The target is a HEAT repeat domain-containing protein from Euryarchaeota.

Target sequence: MLETENLDVEGIISQVEKDGMEDLINLGRDKDFRIRWNCARIISYILERDPEKIKELKNLLMEMLSDHHRLVRNWASISVLKVARKRPELLGEIAEPYLERFIGGDDYEKFDSLKLLEYIKRNNPKVFEKFKDRIVELSKDDNPVVRYQAKRVLEE

Starting antibody Fv, numbered sequentially along each chain: VH: QVQLVESGGGLVQPGRSLRLSCAASGFTFSRYEMHWVRQVPGKGLEWVSGISSGGDLTVYADFVKGRFTIARDNAKNSLFLQMNSLRAEDTALYYCAKMIYDSPRFHNGMDVWGQGTTVTVSS VL: AIQMTQSPSSLSASVGDRVTITCRTSQTVKDYLNWYQQKPGKAPKLLIYDADTLQSGVPSRFSGSGYGTDFTLTISSLQPEDFATYFCQQTGSFRLAFGQGTKVEIK

Co-folded model of the target and the binder:
């Protein structure tokens, strides 16, 4: 199922909705990065439709955020951001490890960290305040996209 | 049968505006970052602008910031470049391009390009 | 902004020759480096992405290598259809950039 180059996203989501998350979670730990990558994609689509499903996926998502392969990390990161945008209160303990890992990373990781901080600012001011000095640092970053986003987050 | 078709180019005077369009087919347009790249005949490729799959992030090369606006209409599978205050140095063939993965970020190759549409800015 | 430098700007080679083109970036782009081929009057064609991954349908005589700031495109045995201009491209930052190009001419 997740091994095919022509992934049937809608069919896989329908199967997960019927059978539950256990098989998907197991495939997200496969030794083959292509299986893990496709799993992360499916998770992103599931969470876009139903953010509450993050409760079942938190541990897997935290593992995927540290995956060796960049596409697994990228889709896991977007999954967290999709939930944070709509339902930041559901993130619980994910936000701080996410920020610790990515806020000093490459320009994409810096930007995504700043988006997460934007989304959780009101809901989790303690975590926001912990990283405020890093946001100030990023407002002087060499990359103008990163700088602009950091300045935007500091407004208010 | 993934295809991109640009249109809207033409001859215009300096200071005027043009709107370029790119019609996409054969793939789920709303899942891909899209880009505009230009090329002066006989010269190299120059990245102009990119837009995220949802349209919420737009990025521009320094030379075009403030004059050009990239936009997309995912319901119509269309990408746009609004070009204002055109200058002679904007004369080029303009391509639209799709990234290789259904990825929400600008981090892989441009696997499908259109044929390009020519913009000529001349008095 | 990440500066890109290709070497050489042009070269001439015979059919069967091994051809090497290099690309340097002013700061690390990890493996976010692509290679394109462009023939006169045509749109660019993706050859290599992620520094060393061959795009579907591209002949195996093309290969890429590198990580960080130094990258190489190699054509192991040049064919008549390979005369073209080759461009590297970094995608390791939001503002993408292309190298200036390398023109390969067949003798």
């Amino acid at each position: 199922m997740l091994e095919t180059e022509n992934l049937d996203v809608e069919g896989i989501i329908s199967q997960v909705e019927k059978d539950g998350m256990e098989d998907l979670i197991n495939l997200g730990r496969d030794k083959d990065f292509r299986i893990r990558w496709n799993c992360a994609r499916i998770i992103s689509y599931i969470l876009e439709r139903d953010p509450e499903k993050i409760k079942e996926l938190k541990n897997l998502l935290m593992e995927m955020l540290s995956d060796h392969h960049r596409l697994v990390r990228n889709w896991a990161s977007i999954s967290v951001l999709k939930v944070a945008r709509k339902r930041p209160e559901l993130l619980g303990e994910i936000a701080e490890p996410y920020l610790e890992r990515f806020i000093g990373g490459d320009d994409y990781e810096k930007f995504d960290s700043l988006k997460l901080l934007e989304y959780i600012k009101r809901n989790n001011p303690k975590v926001f305040e912990k990283f405020k000095d890093r946001i100030v640092e990023l407002s002087k970053d060499d990359n103008p996209v990163v700088r602009y986003q950091a300045k935007r987050v500091l407004e208010e | 049968q993934v295809q991109l078709v640009e249109s809207g180019g033409g001859l215009v005077q300096p200071g005027r505006s043009l709107r370029l369009s790119c019609a996409a087919s054969g793939f789920t347009f709303s899942r891909y970052e899209m880009h505009w790249v230009r090329q002066v005949p006989g010269k190299g490729l120059e990245w102009v602008s990119g837009i995220s799959s949802g349209g919420d992030l737009t990025v521009y090369a320094d030379f075009v910031k403030g004059r050009f606006t990239i936009a997309r209409d995912n319901a119509k599978n269309s990408l746009f470049l609004q070009m204002n205050s055109l200058r002679a140095e904007d004369t080029a063939l303009y391509y639209c391009a799709k990234m290789i993965y259904d990825s929400p970020r600008f981090h892989n190759g441009m696997d499908v390009w259109g044929q390009g549409t020519t913009v000529t800015v001349s008095s | 902004a990440i500066q890109m430098t290709q070497s050489p700007s042009s070269l001439s080679a015979s059919v069967g020759d091994r051809v090497t083109i290099t690309c340097r970036t002013s700061q690390t782009v990890k493996d976010y480096l692509n290679w394109y081929q462009q023939k006169p009057g045509k749109a660019p064609k993706l050859l290599i992405y992620d520094a060393d991954t061959l795009q579907s349908g591209v002949p195996s005589r093309f290969s890429g290598s590198g990580y960080g700031t130094d990258f190489t495109l190699t054509i192991s045995s040049l064919q008549p259809e390979d005369f073209a201009t080759y461009f590297c491209q970094q995608t390791g930052s939001f503002r993408l950039a292309f190298g200036q190009g390398t023109k390969v001419e067949i003798k």

Every structure and binding outcome here is a prediction from a modeled interface, not a measurement.

If heavy-chain p.Asp102Glu and p.His107Ala are made with light-chain p.Arg95Pro, binding is likely to be far poorer than for the starting design, our first incumbent. Heavy-chain Asp102 originally forms a salt bridge with target Arg41 and hydrogen-bonds to Tyr45, while heavy-chain His107 hydrogen-bonds to target Asn74. The candidate cannot be placed reliably on the target, so the cause remains open.

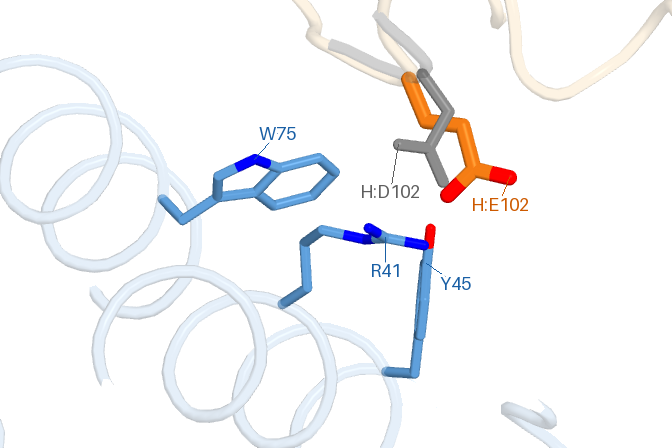
Heavy-chain p.Asp102Glu is overlaid on the earlier pose near target Arg41, Tyr45 and Trp75, with the old side chain gray, the new orange and target residues blue. Each close-up shows one of several predicted models, with close polar atoms joined by dashes; only those that persist from model to model count as bonds in the text.

The modeled complex suggests that heavy-chain p.Ser103Thr with light-chain p.Phe94Leu leaves binding about unchanged. Threonine, like serine, only grazes the target. Leucine keeps the phenylalanine's contacts with target Asp107, Tyr108, Phe111 and Val145, so an aromatic ring seems dispensable here. The incumbent stays.

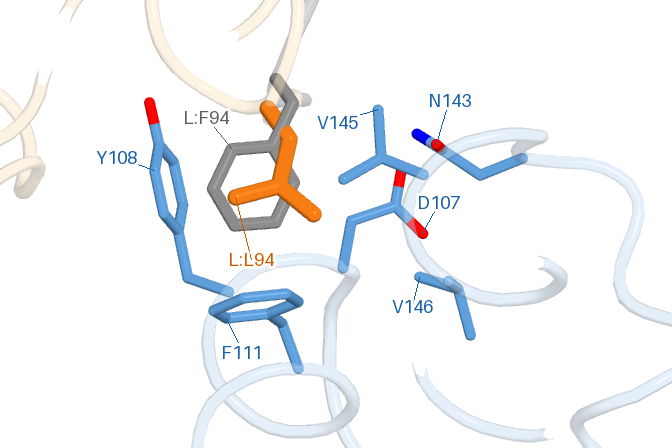
Light-chain p.Phe94Leu is shown with target Tyr108, Phe111 and Val145.

Versus the incumbent, the candidate with light-chain p.Tyr32Ser and p.Phe94Ile is probably a far weaker binder. Serine removes a ring that rests against target Arg70, and isoleucine branches closer to the backbone than the tolerated leucine. Either could disturb packing, but no dependable pose emerges to separate them.

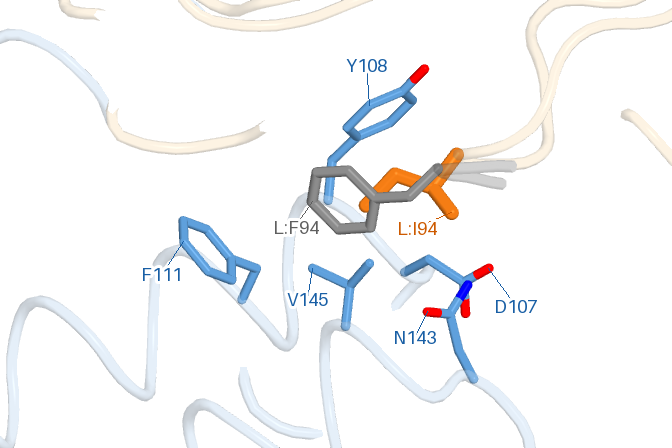
Light-chain p.Phe94Ile is shown with target Tyr108, Phe111 and Val145.

The complex with light-chain p.Tyr32Gly and p.Ser93His is predicted to hold far less tightly than the incumbent's. The tyrosine ring goes again, and bulky histidine replaces a serine that hydrogen-bonds to target Asp107 and Asn143. Lost packing or crowding is plausible, though the new arrangement is uncertain.

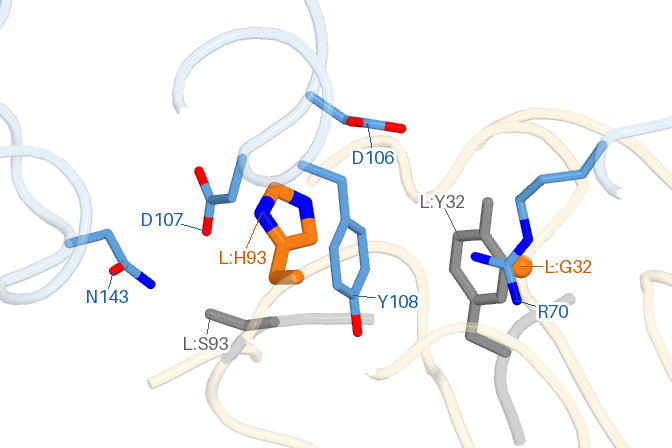
Light-chain p.Tyr32Gly and p.Ser93His appear with target Arg70, Asp107 and Asn143.

Consider heavy-chain p.His107Tyr with light-chain p.Phe94His. Relative to the incumbent, predicted affinity falls sharply. Both original residues lie against target Tyr108, so enlarging one and making the other more polar may upset its surroundings. The model offers no trustworthy pose to check this.

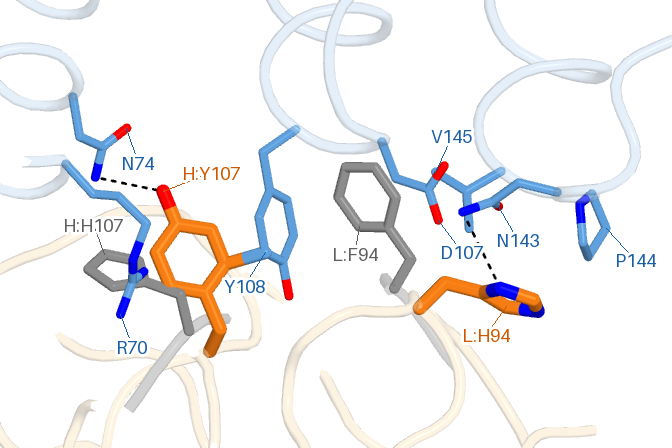
Heavy-chain p.His107Tyr and light-chain p.Phe94His appear with target Asn74, Tyr108 and Val145.

Carrying light-chain p.Tyr32Glu and p.Ser93Val, the antibody is expected to bind like the incumbent. Glutamate stays against target Arg70 and adds a salt bridge, but sits near the like-charged target Asp106. Valine trades serine's side-chain hydrogen bonds for packing against target Asp107, keeping the backbone bond to Tyr108. Gains and costs may cancel, and neither mutation is kept.

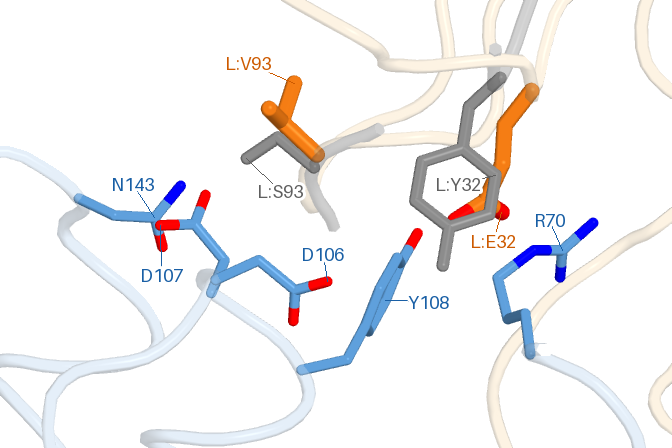
Light-chain p.Tyr32Glu and p.Ser93Val appear with target Arg70, Asp106 and Asp107.

If heavy-chain p.His107Gly and light-chain p.Leu96Trp are made, binding is predicted to be better. Glycine gives up the histidine's contacts with target Asn74 and Tyr108. In CDR-L3, however, tryptophan hydrogen-bonds to target Tyr108, which leucine only brushes. The indole's reach and NH group may outweigh the loss, although neither mutation is tested alone. This candidate becomes the incumbent.

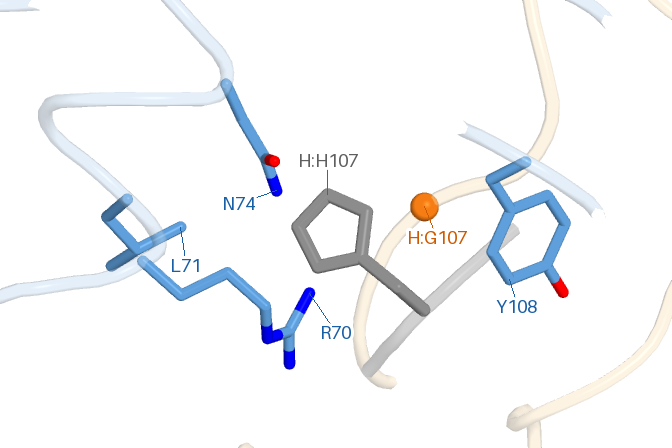
Heavy-chain p.His107Gly is shown with target Arg70, Asn74 and Tyr108.

The modeled complex suggests that light-chain p.Phe94Met with p.Arg95Phe greatly loosens binding versus the new incumbent. Methionine keeps the same neighbors, and the incoming phenylalanine touches target Asn143 as well as Pro144, so local contacts explain little. Losses elsewhere may matter, including those of light-chain Lys30, which no longer packs against target Asp106 or pairs with Glu109.

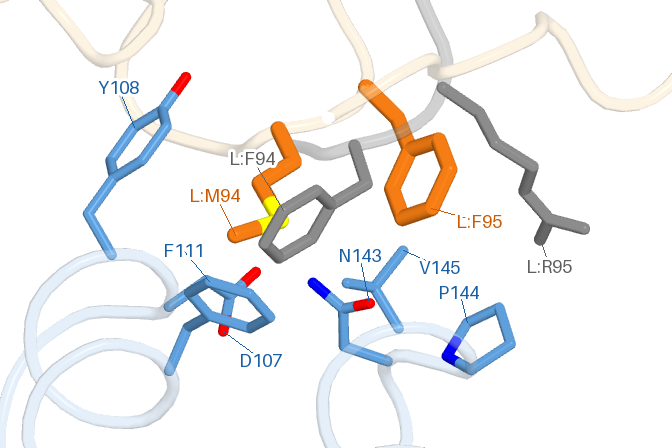
Light-chain p.Phe94Met and p.Arg95Phe appear with target Tyr108, Asn143 and Pro144.

Versus the incumbent, heavy-chain p.Leu57Asn with light-chain p.Asp50Ile and p.Thr91Ser is predicted to give an equally good binder. Isoleucine exchanges a salt bridge to target Arg70 for nonpolar contact with Leu71, perhaps an even trade. Asparagine still meets target Phe111, and serine preserves the backbone hydrogen bond to target Tyr108. None is carried forward.

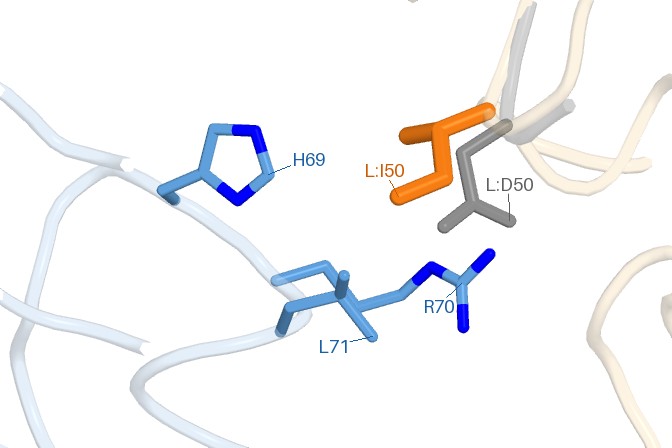
Light-chain p.Asp50Ile is shown with target His69, Arg70 and Leu71.

The complex with heavy-chain p.Arg31Ser, p.Tyr101Leu and p.Arg105Tyr is computed to hold less tightly than the incumbent's. Replacing the arginines removes salt bridges to target Glu48 and Asp112, though the new tyrosine hydrogen-bonds to the latter. Leucine contacts target Trp75 instead of Trp37. Poorer charge pairing is a reasonable, unproven explanation.

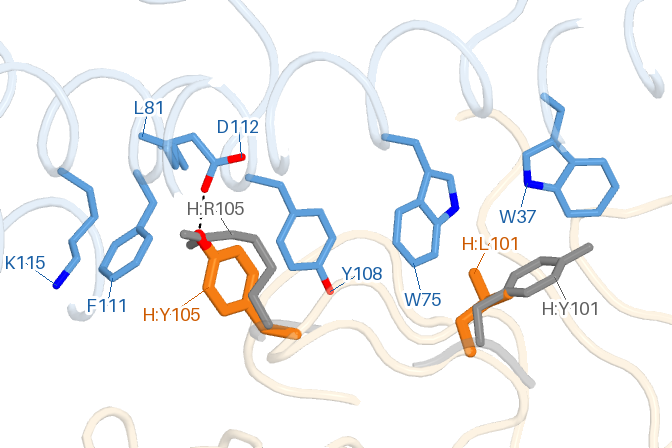
Heavy-chain p.Arg105Tyr and p.Tyr101Leu appear with target Trp37, Trp75 and Asp112.

Consider heavy-chain p.Asp102Glu with light-chain p.Thr53Ser. Modeled affinity is neither raised nor lowered appreciably. The longer acid keeps its bonds to target Arg41 and Tyr45 and also reaches Trp75, while light-chain position 53 makes no lasting contact either way. Both acids seem to fit, and the incumbent stays.

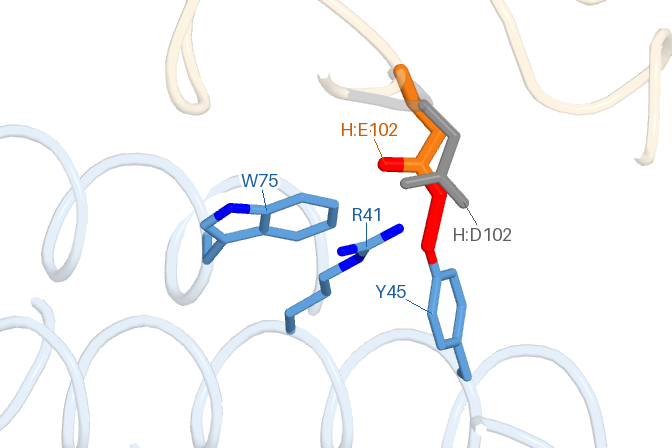
Heavy-chain p.Asp102Glu is shown with target Arg41, Tyr45 and Trp75.

Carrying light-chain p.Tyr32Asn and p.Ser93Gly, the antibody is expected to bind worse than the incumbent. Asparagine hydrogen-bonds to target Arg70 but lacks the ring's packing against Arg70 and Tyr108. Glycine loses the hydrogen bonds to target Asp107, Tyr108 and Asn143, and may also make CDR-L3 floppier.

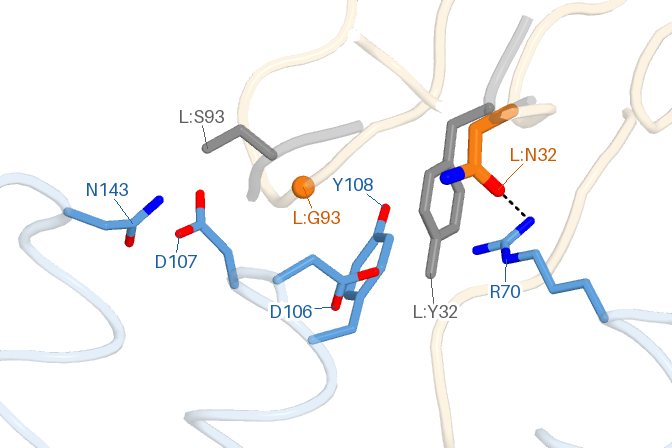
Light-chain p.Tyr32Asn and p.Ser93Gly appear with target Arg70, Asp107 and Tyr108.

If heavy-chain p.Asp102Glu is made with light-chain p.Leu33Phe and p.Gly92Leu, predicted binding improves. Where glycine only skims target Tyr108, the new leucine nestles against both it and Asp106. Glutamate holds target Tyr45 but loses the Arg41 salt bridge, and light-chain position 33 stays out of steady contact. Since the glutamate earlier appears neutral, leucine's packing is an attractive explanation, though an indirect effect of phenylalanine is possible. All three mutations enter the incumbent.

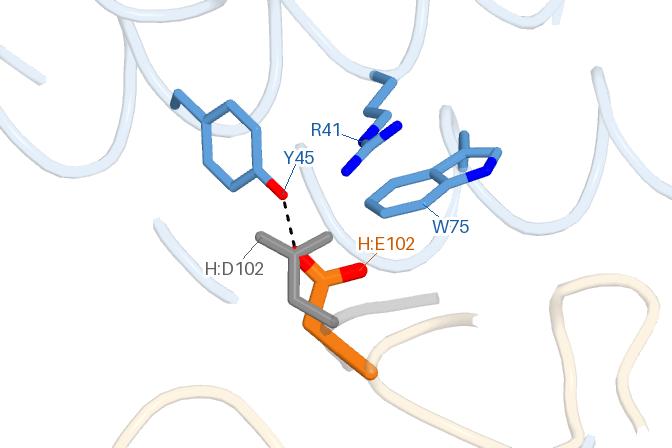
Heavy-chain p.Asp102Glu appears beside target Arg41, Tyr45 and Trp75.

The modeled complex suggests that heavy-chain p.Tyr101Leu and p.Phe106His with light-chain p.Leu92Gly greatly loosen binding versus this incumbent. Glycine undoes the packing just gained. Histidine hydrogen-bonds to target Asp112 but abandons the phenylalanine's contacts with target Trp75 and Ile78. The incoming leucine keeps target Trp37 while exchanging Arg41 for Leu71. Lost packing on both chains may outweigh the added polar bond.

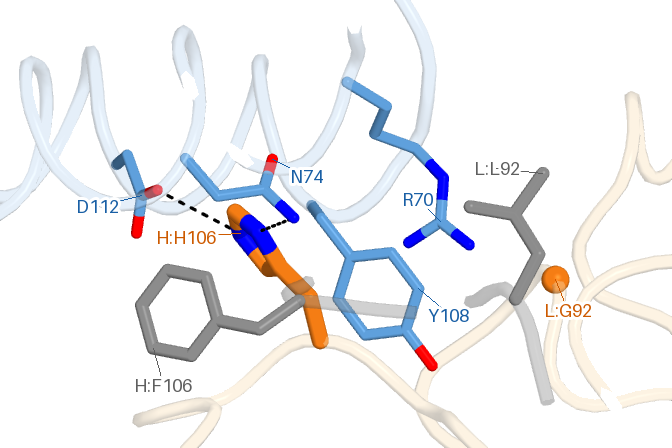
Heavy-chain p.Phe106His and light-chain p.Leu92Gly appear with target Asn74, Tyr108 and Asp112, the old binder overlaid on the new pose.

Versus the incumbent, the candidate with heavy-chain p.Pro104Val, p.Arg105Gly and p.Gly107Val is predicted to be the weaker binder. Heavy-chain position 104 shifts from target Tyr108 to Ile78, and heavy-chain Val107 now meets that tyrosine. Removing arginine costs a salt bridge to target Asp112 and backbone hydrogen bonds to Arg70 and Asn74, which the new contacts apparently cannot repay.

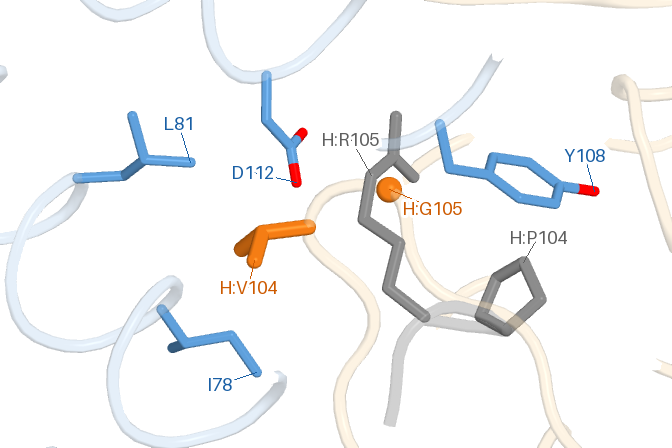
Heavy-chain p.Arg105Gly and p.Pro104Val appear with target Ile78, Tyr108 and Asp112, the old binder overlaid on the new pose.

The complex with heavy-chain p.Leu57Asp and light-chain p.Leu92Ile and p.Phe94Thr is modeled as far less tight than the incumbent's. Aspartate gains salt bridges to target Lys115 and Arg152, but isoleucine loses target Asp106 and scarcely reaches Tyr108. Threonine hydrogen-bonds to target Asn143 while surrendering contact with Asp107, Tyr108 and Phe111. Again, added polar bonds seem a poor substitute for packing.

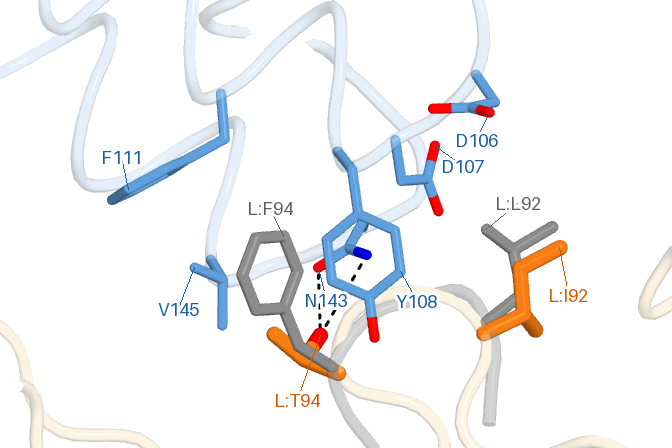
Light-chain p.Phe94Thr and p.Leu92Ile appear with target Asp106, Tyr108 and Asn143.

The best design overall carries heavy-chain p.Asp102Glu and p.His107Gly with light-chain p.Leu33Phe, p.Gly92Leu and p.Leu96Trp. It is predicted to bind far better than the start, through a confidently modeled interface.

Final sequence: VH: QVQLVESGGGLVQPGRSLRLSCAASGFTFSRYEMHWVRQVPGKGLEWVSGISSGGDLTVYADFVKGRFTIARDNAKNSLFLQMNSLRAEDTALYYCAKMIYESPRFGNGMDVWGQGTTVTVSS VL: AIQMTQSPSSLSASVGDRVTITCRTSQTVKDYFNWYQQKPGKAPKLLIYDADTLQSGVPSRFSGSGYGTDFTLTISSLQPEDFATYFCQQTLSFRWAFGQGTKVEIK

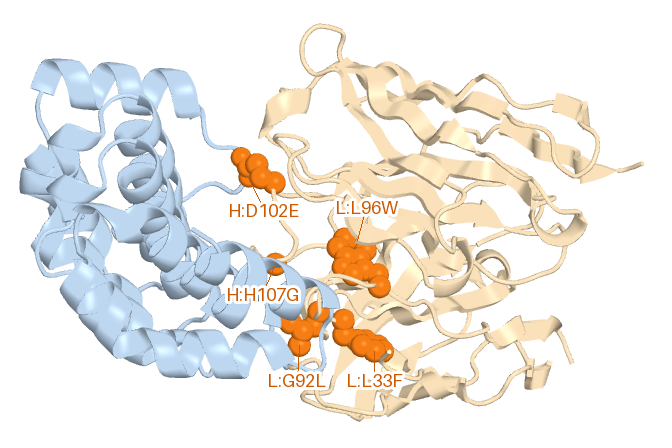
The whole final complex shows the target in pale blue and the binder in pale orange, with side chains that differ from the start as orange spheres.

The predictions favor a binder that surrounds target Tyr108. On the light chain, this means leucine at 92, phenylalanine or perhaps leucine at 94, a hydrogen-bonding tryptophan at 96 and a backbone hydrogen bond from 91. Nearby, light-chain Tyr32, Asp31 and Asp50 engage target Arg70, although the last appears replaceable, and light-chain Lys30 pairs with target Asp106.

On the heavy chain, they favor arginine at 105 for target Asp112, phenylalanine at 106 for target Trp75 and Ile78, tyrosine at 101 for target Trp37, and either acid at 102 for target Tyr45.

They disfavor removing heavy-chain Arg105, putting small neutral residues at light-chain 32, and placing polar or beta-branched residues, or possibly methionine, at light-chain 94. Because every candidate combines mutations, these preferences are inferences, but together they argue against sacrificing the packing around target Tyr108 for extra polar bonds.